# Editing a minibinder against a bacterial DUF6933 domain-containing protein

Target sequence: MFVLRCTQKLLDRLSSKPDPEIAPPDTVLGDWYANLIRVGRIQVVLAVSERSLLPVVVPARDSRTLVQRLCEALEPILTEIGVSADEAAAERGAMQRWAVGKTANRRVLGSLNDLAFQLHVGLLNFPDRTLTAQSLWLAKTPLKVIDYGAPDQATLAAFAAHRALQAAIGR

Starting binder sequence: MKRKATTKDFRWLMALYFPEMFWFVVDKYKEGKIATEEEFLNHVLEIAKKAGLDFDPNDPEFRKLLRELLEYFLAFL

Computed backbone of the complex, before any changes:
Amino acid sequence: MFVLRCTQKLLDRLSSKPDPEIAPPDTVLGDWYANLIRVGRIQVVLAVSERSLLPVVVPARDSRTLVQRLCEALEPILTEIGVSADEAAAERGAMQRWAVGKTANRRVLGSLNDLAFQLHVGLLNFPDRTLTAQSLWLAKTPLKVIDYGAPDQATLAAFAAHRALQAAIGR
Amino acid sequence: MKRKATTKDFRWLMALYFPEMFWFVVDKYKEGKIATEEEFLNHVLEIAKKAGLDFDPNDPEFRKLLRELLEYFLAFL
Repeated sequence: MFVLRCTQKLLDRLSSKPDPEIAPPDTVLGDWYANLIRVGRIQVVLAVSERSLLPVVVPARDSRTLVQRLCEALEPILTEIGVSADEAAAERGAMQRWAVGKTANRRVLGSLNDLAFQLHVGLLNFPDRTLTAQSLWLAKTPLKVIDYGAPDQATLAAFAAHRALQAAIGR
Repeated sequence: MKRKATTKDFRWLMALYFPEMFWFVVDKYKEGKIATEEEFLNHVLEIAKKAGLDFDPNDPEFRKLLRELLEYFLAFL
């Protein structure tokens, strides 16, 4: 269970009203902040994890399948950065329940905007690069919100912390 | 004599090496320093050489883009 926290531009594209009653996420990566990005004829959604700022870029088309496509794109990104296949599949499974919400955390929204600028540069100059490659390239950028770490390393740390918590509970 | 790199080449280089350019500024900041334009220029020129690009370090259009990128990175510190 997580909340897709959309900018107004993305909410308008989805024709969705934010859910006023939202449970805390039970996913390792928490909620996701998303915005619509346009570069010429290219339209994509950039989504970032609330907890690690991991970026995932997907086509903006077919708004009804957006979350499904986000989850499908996330799994290979997680395994490429070094998350185990089992953990990546479990995260995708936990994300099958979702709601739409408003952006709330201004620091996460700021990081979303910073990564959107970099993505614009990448899409403009390398339009034939895959969206997975754009996502992995974004994931290497230091961000102030995660103490000048990179999202790919912060994601590995989030899964390591989750494993440590599970081991402590299961004793 | 190789031809001098253009502003299009700089945008290409920035799109490819954006994280490495930013890490330079961040690493300086973690050392308690603020990267200068000359230090950032030298770092970008090293990246450019590896990519086969030869920028004129005195080209005013190149310097303007370099300064704008450095100022953008410093705003995140």

All structures and binding outcomes here are computed predictions, not measurements.

## A15F

Does binding get worse or better with A15F? Worse, the prediction says. In the binder's first helix, Ala15 nestles against target Val121, Asn125 and Phe126, and its backbone hydrogen-bonds to Trp137. The mutant cannot be placed reliably on the target, perhaps because a ring is too bulky here. The starting design remains the baseline.

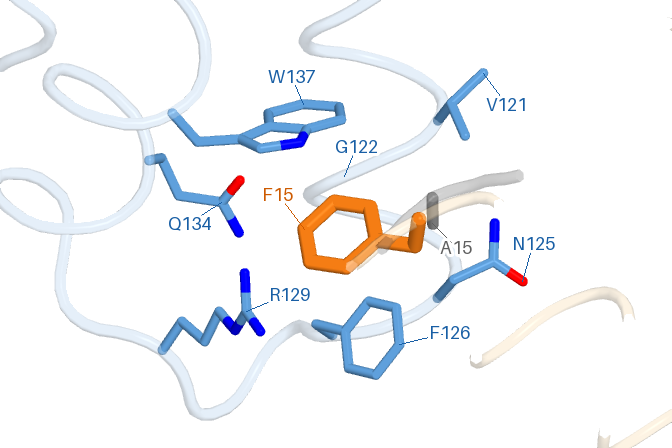
A15F, with the old side chain gray, the new one orange, and target residues including Val121, Asn125 and Phe126 blue. Throughout, dashed lines are the polar contacts of just the one model drawn; the text counts only contacts that most of the models share.

## F18W

Does the F18W mutant lose affinity? No, it is predicted to gain affinity. Both rings touch target Phe117, Gln118 and Trp137, but tryptophan trades Thr141 for Val121. Its broader face may cover this largely nonpolar patch better. F18W joins the baseline.

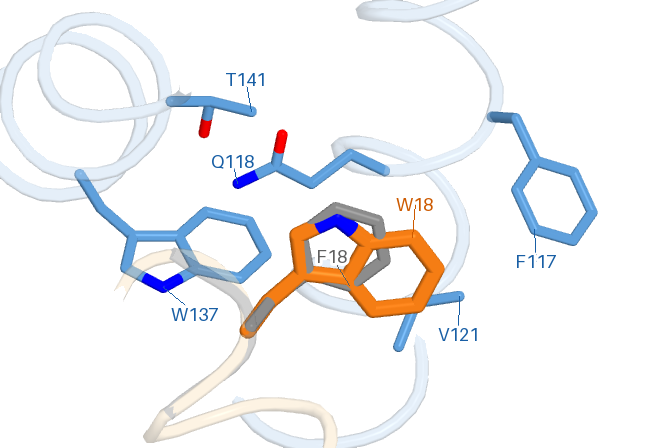
F18W among target Phe117, Gln118, Val121, Trp137 and Thr141.

## W23F

Will the target be bound less tightly after W23F? Yes, far less tightly, by prediction. Binder Trp23 hydrogen-bonds to the backbone of target Lys140 and rests on Pro142 and Gly149. Phenylalanine lacks the ring NH for that bond, which may be why the mutant finds no convincing bound position. Trp23 stays.

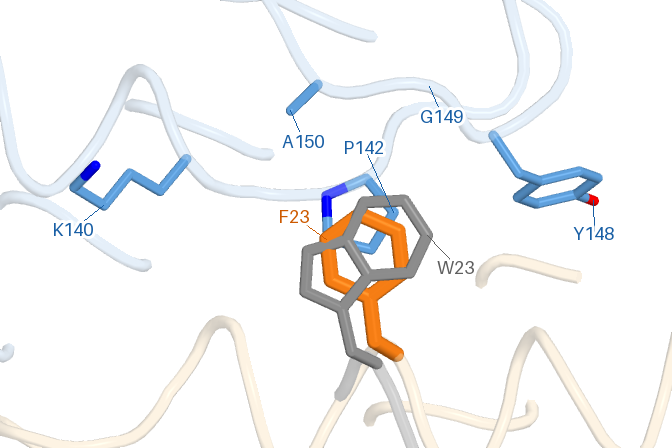
W23F beside target Lys140, Pro142 and Gly149.

## F76R

In which direction does F76R push predicted binding? Sharply upward. In the binder's third helix, Phe76 sets a nonpolar ring against the target's negatively charged Asp114. Arginine keeps the contact and adds a salt bridge, the likely source of the gain. The backbone of binder Ala15 also picks up a hydrogen bond to target Arg129. F76R is carried forward.

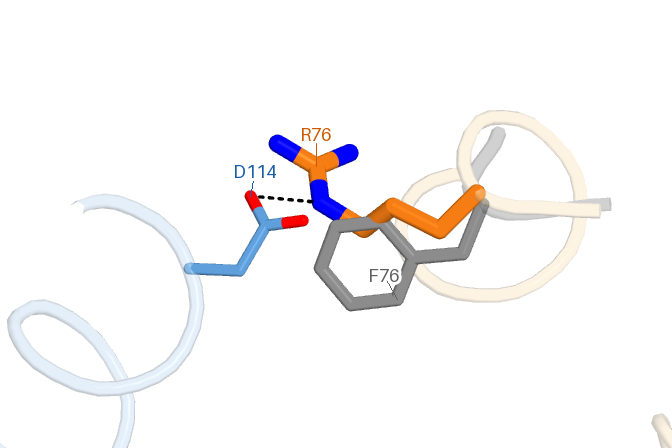
F76R next to target Asp114.

## W18M

Is binding worse or better with W18M? Neither, as modelled. Methionine holds on to target Phe117 and Gln118 but lets go of Trp137. Binder Met14 gains contact with target Val121, while binder Phe22 leaves target Thr141. A flexible nonpolar chain seems an adequate substitute, but the baseline keeps Trp18.

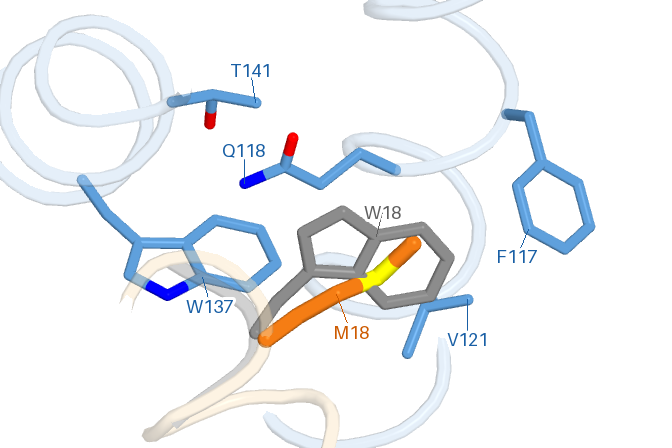
W18M near target Phe117, Gln118 and Trp137.

## R11Y

Does R11Y cost any affinity? No, predicted affinity is preserved. Binder Arg11 only grazes target Asn125, and tyrosine merely brushes Val121 and Asn125. The position probably lies too near the interface's edge to matter much. The edit is not kept.

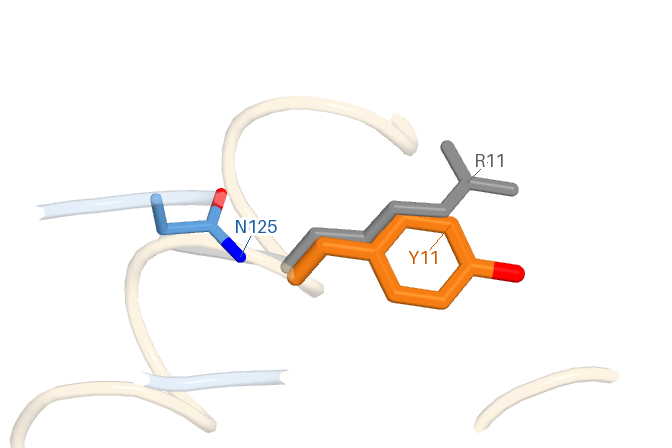
R11Y near target Asn125.

## W18Y

Will the target be held less tightly after W18Y? No, about equally tightly in the prediction. Tyrosine retains target Phe117, Gln118 and Trp137 and adds Thr141, while binder Met14 meets target Val121. Phenylalanine touches the same residues as tyrosine, so these contacts do not explain why it fares worse. Trp18 remains.

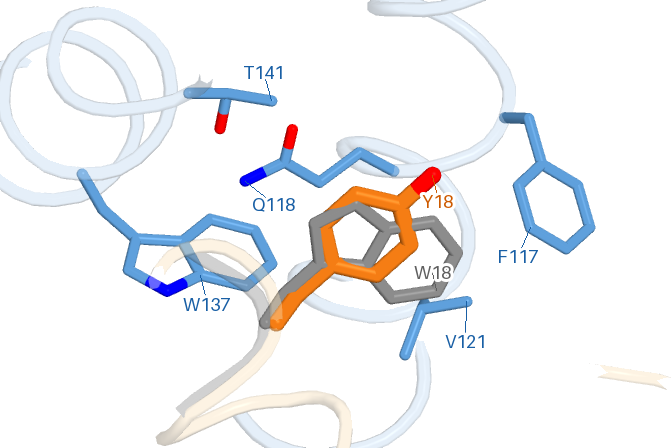
W18Y among target Phe117, Gln118, Trp137 and Thr141.

## L16V and F22R

Which way do L16V and F22R together push computed binding? Upward. Binder Val16, like leucine, touches target Phe126 and makes a backbone hydrogen bond to Trp137. Binder Arg22 preserves phenylalanine's contacts with target Thr141 and Pro142 and takes over the Asp114 salt bridge from binder Arg76.

Hydrogen bonds also appear from binder Trp18 to target Gln118 and from binder Tyr72 to target Asp114, and binder Met14 settles against target Val121. F22R makes the more visible change, but neither edit is tested alone. Both enter the baseline.

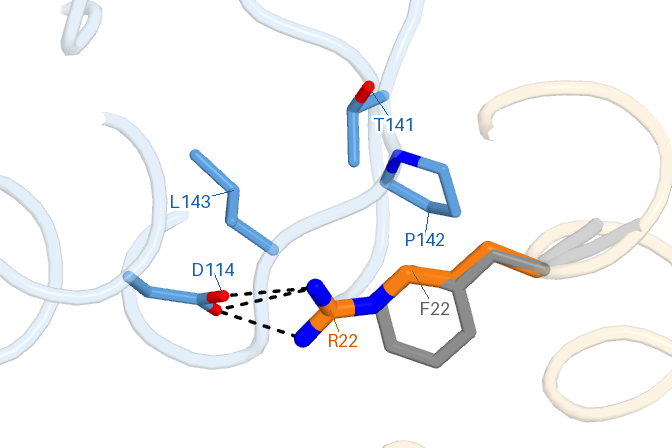
F22R with target Asp114, Thr141 and Pro142.

## W18E and Y72F

Does binding get worse or better with W18E and Y72F? Far worse, according to the prediction. Binder Glu18 still touches target Gln118 but loses the hydrogen bond to it, along with the packing against Phe117 and Trp137. Binder Phe72 stays on target Phe117 but has no hydroxyl to offer Asp114. Either edit could be responsible, and a restored salt bridge from binder Arg76 does not compensate. Both are dropped.

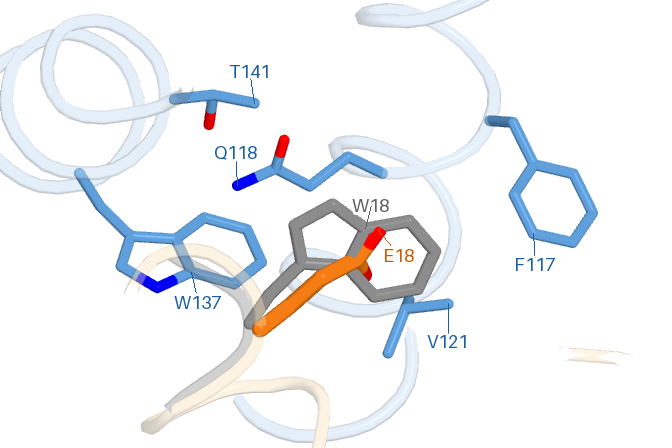
W18E facing target Phe117, Gln118 and Trp137.

## A15Y

Does the A15Y mutant lose affinity? Yes, a large loss is predicted. Tyrosine keeps target Val121 and Phe126 but loses Asn125 and the backbone hydrogen bond to Arg129. Binder Met14, Val16 and Arg22 also lose interactions, although binder Arg76 regains its salt bridge. As with A15F, a ring probably crowds a spot where the helix lies close to the target. Ala15 stays.

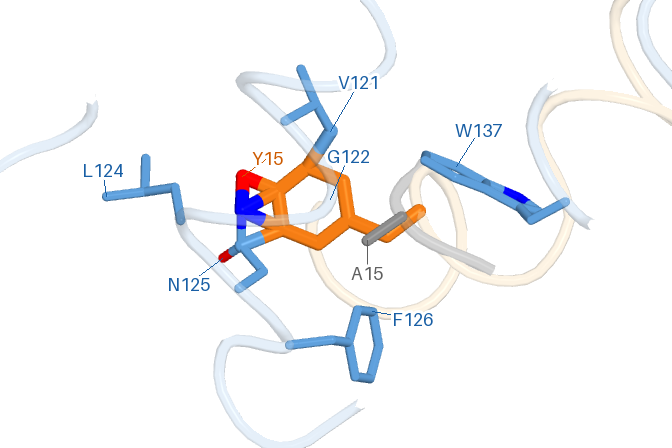
A15Y among target Val121, Asn125, Phe126 and Trp137.

## Y29L

Will binding be looser after Y29L? No, it is expected to be about as tight. Binder Tyr29 leans on target Tyr148, which leucine scarcely reaches. Binder Lys30 also loses its hold on that residue, but new hydrogen bonds from binder Arg22 and the Leu77 backbone may offset the losses. The baseline is unchanged.

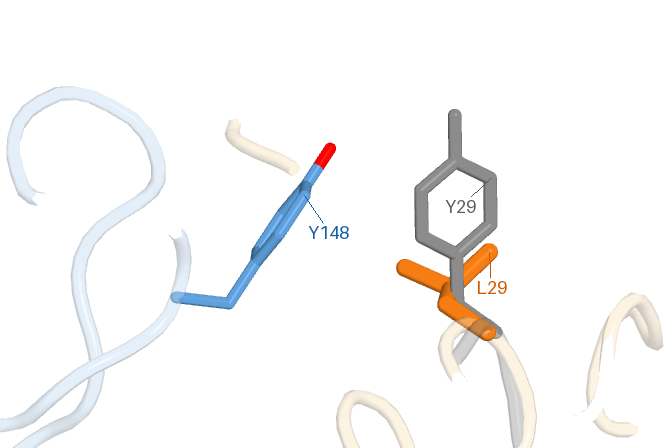
Y29L beside target Tyr148.

## V16Y and L77Y

In which direction do V16Y and L77Y move predicted binding? Downward. Binder Tyr16 still touches target Phe126, but its backbone hydrogen bond to Trp137 disappears, as does the one from binder Ala15 to target Arg129. At the binder's tail, Tyr77 keeps the backbone bond to target Lys144 and adds packing against Tyr148. The lost bonds may outweigh that addition, though the edits' effects cannot be separated. Neither is kept.

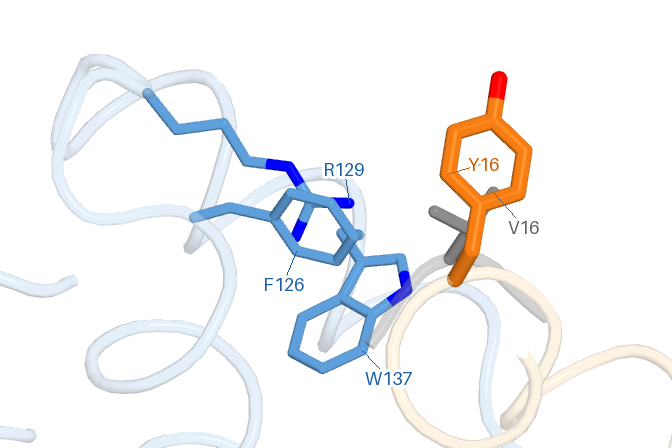
V16Y near target Phe126, Arg129 and Trp137.

## W12V

Does W12V make binding worse or better? Most likely neither, by prediction. Valine touches target Phe126 as tryptophan does, and binder Arg22 gains a hydrogen bond to the backbone of target Pro142. A small nonpolar side chain appears sufficient here. The baseline retains Trp12.

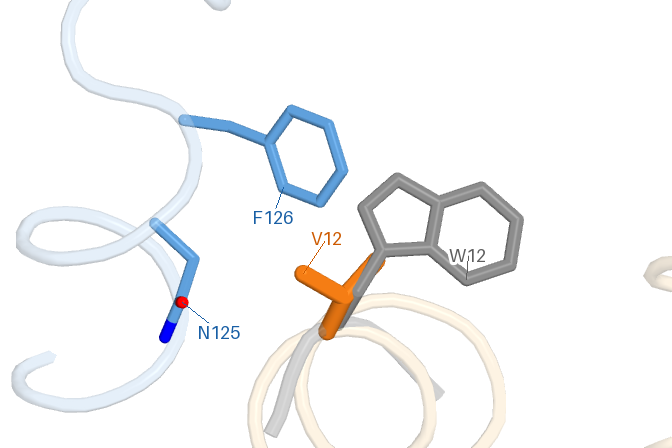
W12V beside target Asn125 and Phe126.

## W18D

Is affinity lost with W18D? Yes, computed affinity falls. Aspartate touches only target Gln118, giving up the hydrogen bond to it and the contacts with Phe117 and Trp137. Binder Arg76 recovers its salt bridge, but a short, charged side chain at position 18 seems a poor partner for the target's aromatic rings. The edit is set aside.

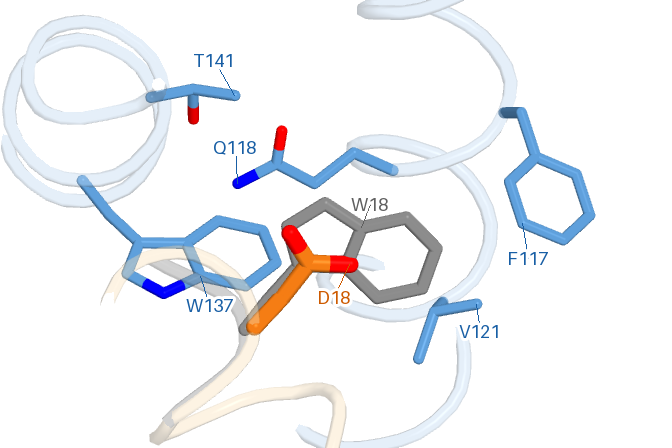
W18D facing target Phe117, Gln118 and Trp137.

## M14H and R76E

Will the target be bound less tightly after M14H and R76E? Yes, much less tightly, as modelled. Binder His14 keeps methionine's contact with target Val121, although binder Ala15 loses its own. Binder Arg76 only skims target Asp114 and Lys144 in this baseline, whereas Glu76 presses a negative charge against Asp114. Repulsion is a plausible cause, but M14H may contribute. Neither edit goes forward.

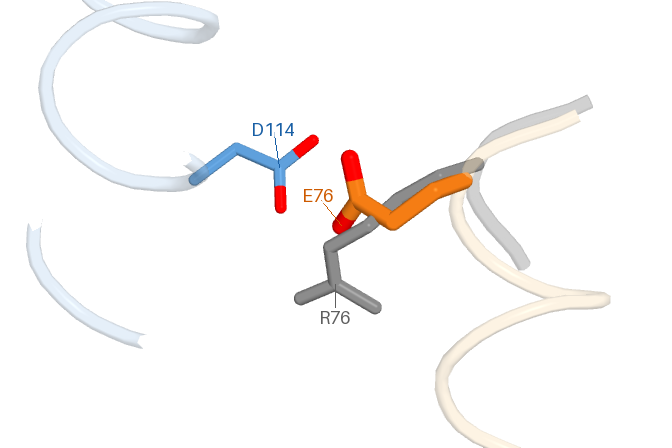
R76E next to target Asp114.

## Y29W

Where does Y29W push predicted binding? Nowhere; it stays about level. Tryptophan rests on target Tyr148 as tyrosine does and adds a hydrogen bond to it, with no evident benefit. Together with Y29L, this suggests a tolerant position. Binder Tyr29 stays.

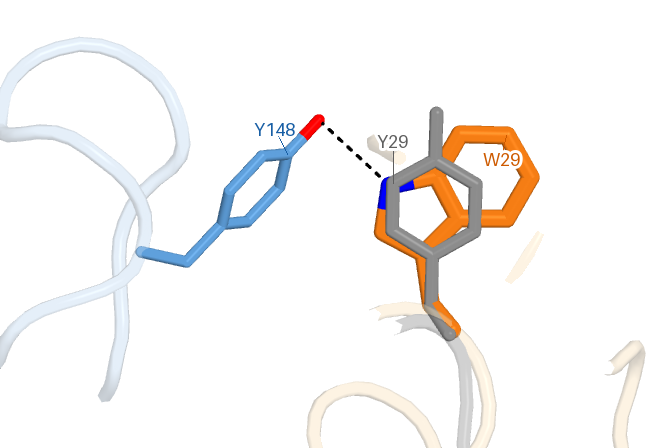
Y29W beside target Tyr148.

## W18H and Y29R

Is binding worse or better with W18H and Y29R? Worse, the prediction indicates. Binder His18 touches target Gln118 without the hydrogen bond and no longer reaches Phe117 or Trp137. Binder Arg29 stays against target Tyr148, where binder Leu77 takes over from Lys30. Since position 29 tolerates other edits, W18H is the likelier cause, though it is not tested alone. Both are discarded.

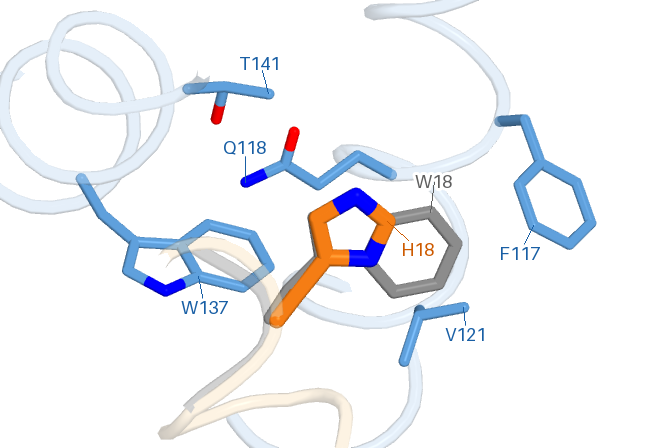
W18H near target Phe117, Gln118 and Trp137.

## The design with L16V, F18W, F22R and F76R

The best design of the series carries L16V, F18W, F22R and F76R. It is predicted to bind far better than the start, with a confidently modelled interface.

Final binder sequence: MKRKATTKDFRWLMAVYWPEMRWFVVDKYKEGKIATEEEFLNHVLEIAKKAGLDFDPNDPEFRKLLRELLEYFLARL

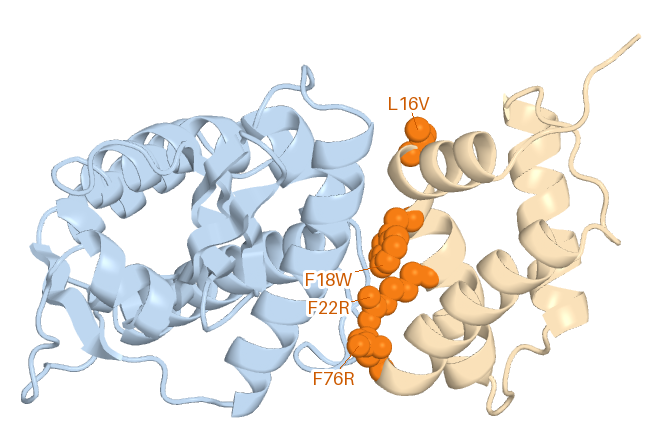
The whole final complex, with the target pale blue, the binder pale orange and the side chains that differ from the start as orange spheres.

## What this target wants from a binder

The predictions favor an interface carried mainly by the binder's first helix. Position 15 suits a small residue, alanine, against target Val121, Asn125 and Phe126. Position 18 suits a large, mostly nonpolar side chain reaching target Phe117: tryptophan beats phenylalanine, and tyrosine and methionine roughly match tryptophan. Position 23 favors tryptophan, probably for its hydrogen bond to the backbone of target Lys140.

Near target Asp114, the predictions favor positive charge, with arginine at binder position 22 or 76 supplying a salt bridge. Binder positions 11, 12 and 29 tolerate the single edits tried.

The predictions argue against rings at binder position 15, acidic residues at 18 and phenylalanine at 23. Histidine at 18, tyrosine at 16 and glutamate at 76 also look unfavorable, though that evidence comes only from paired edits.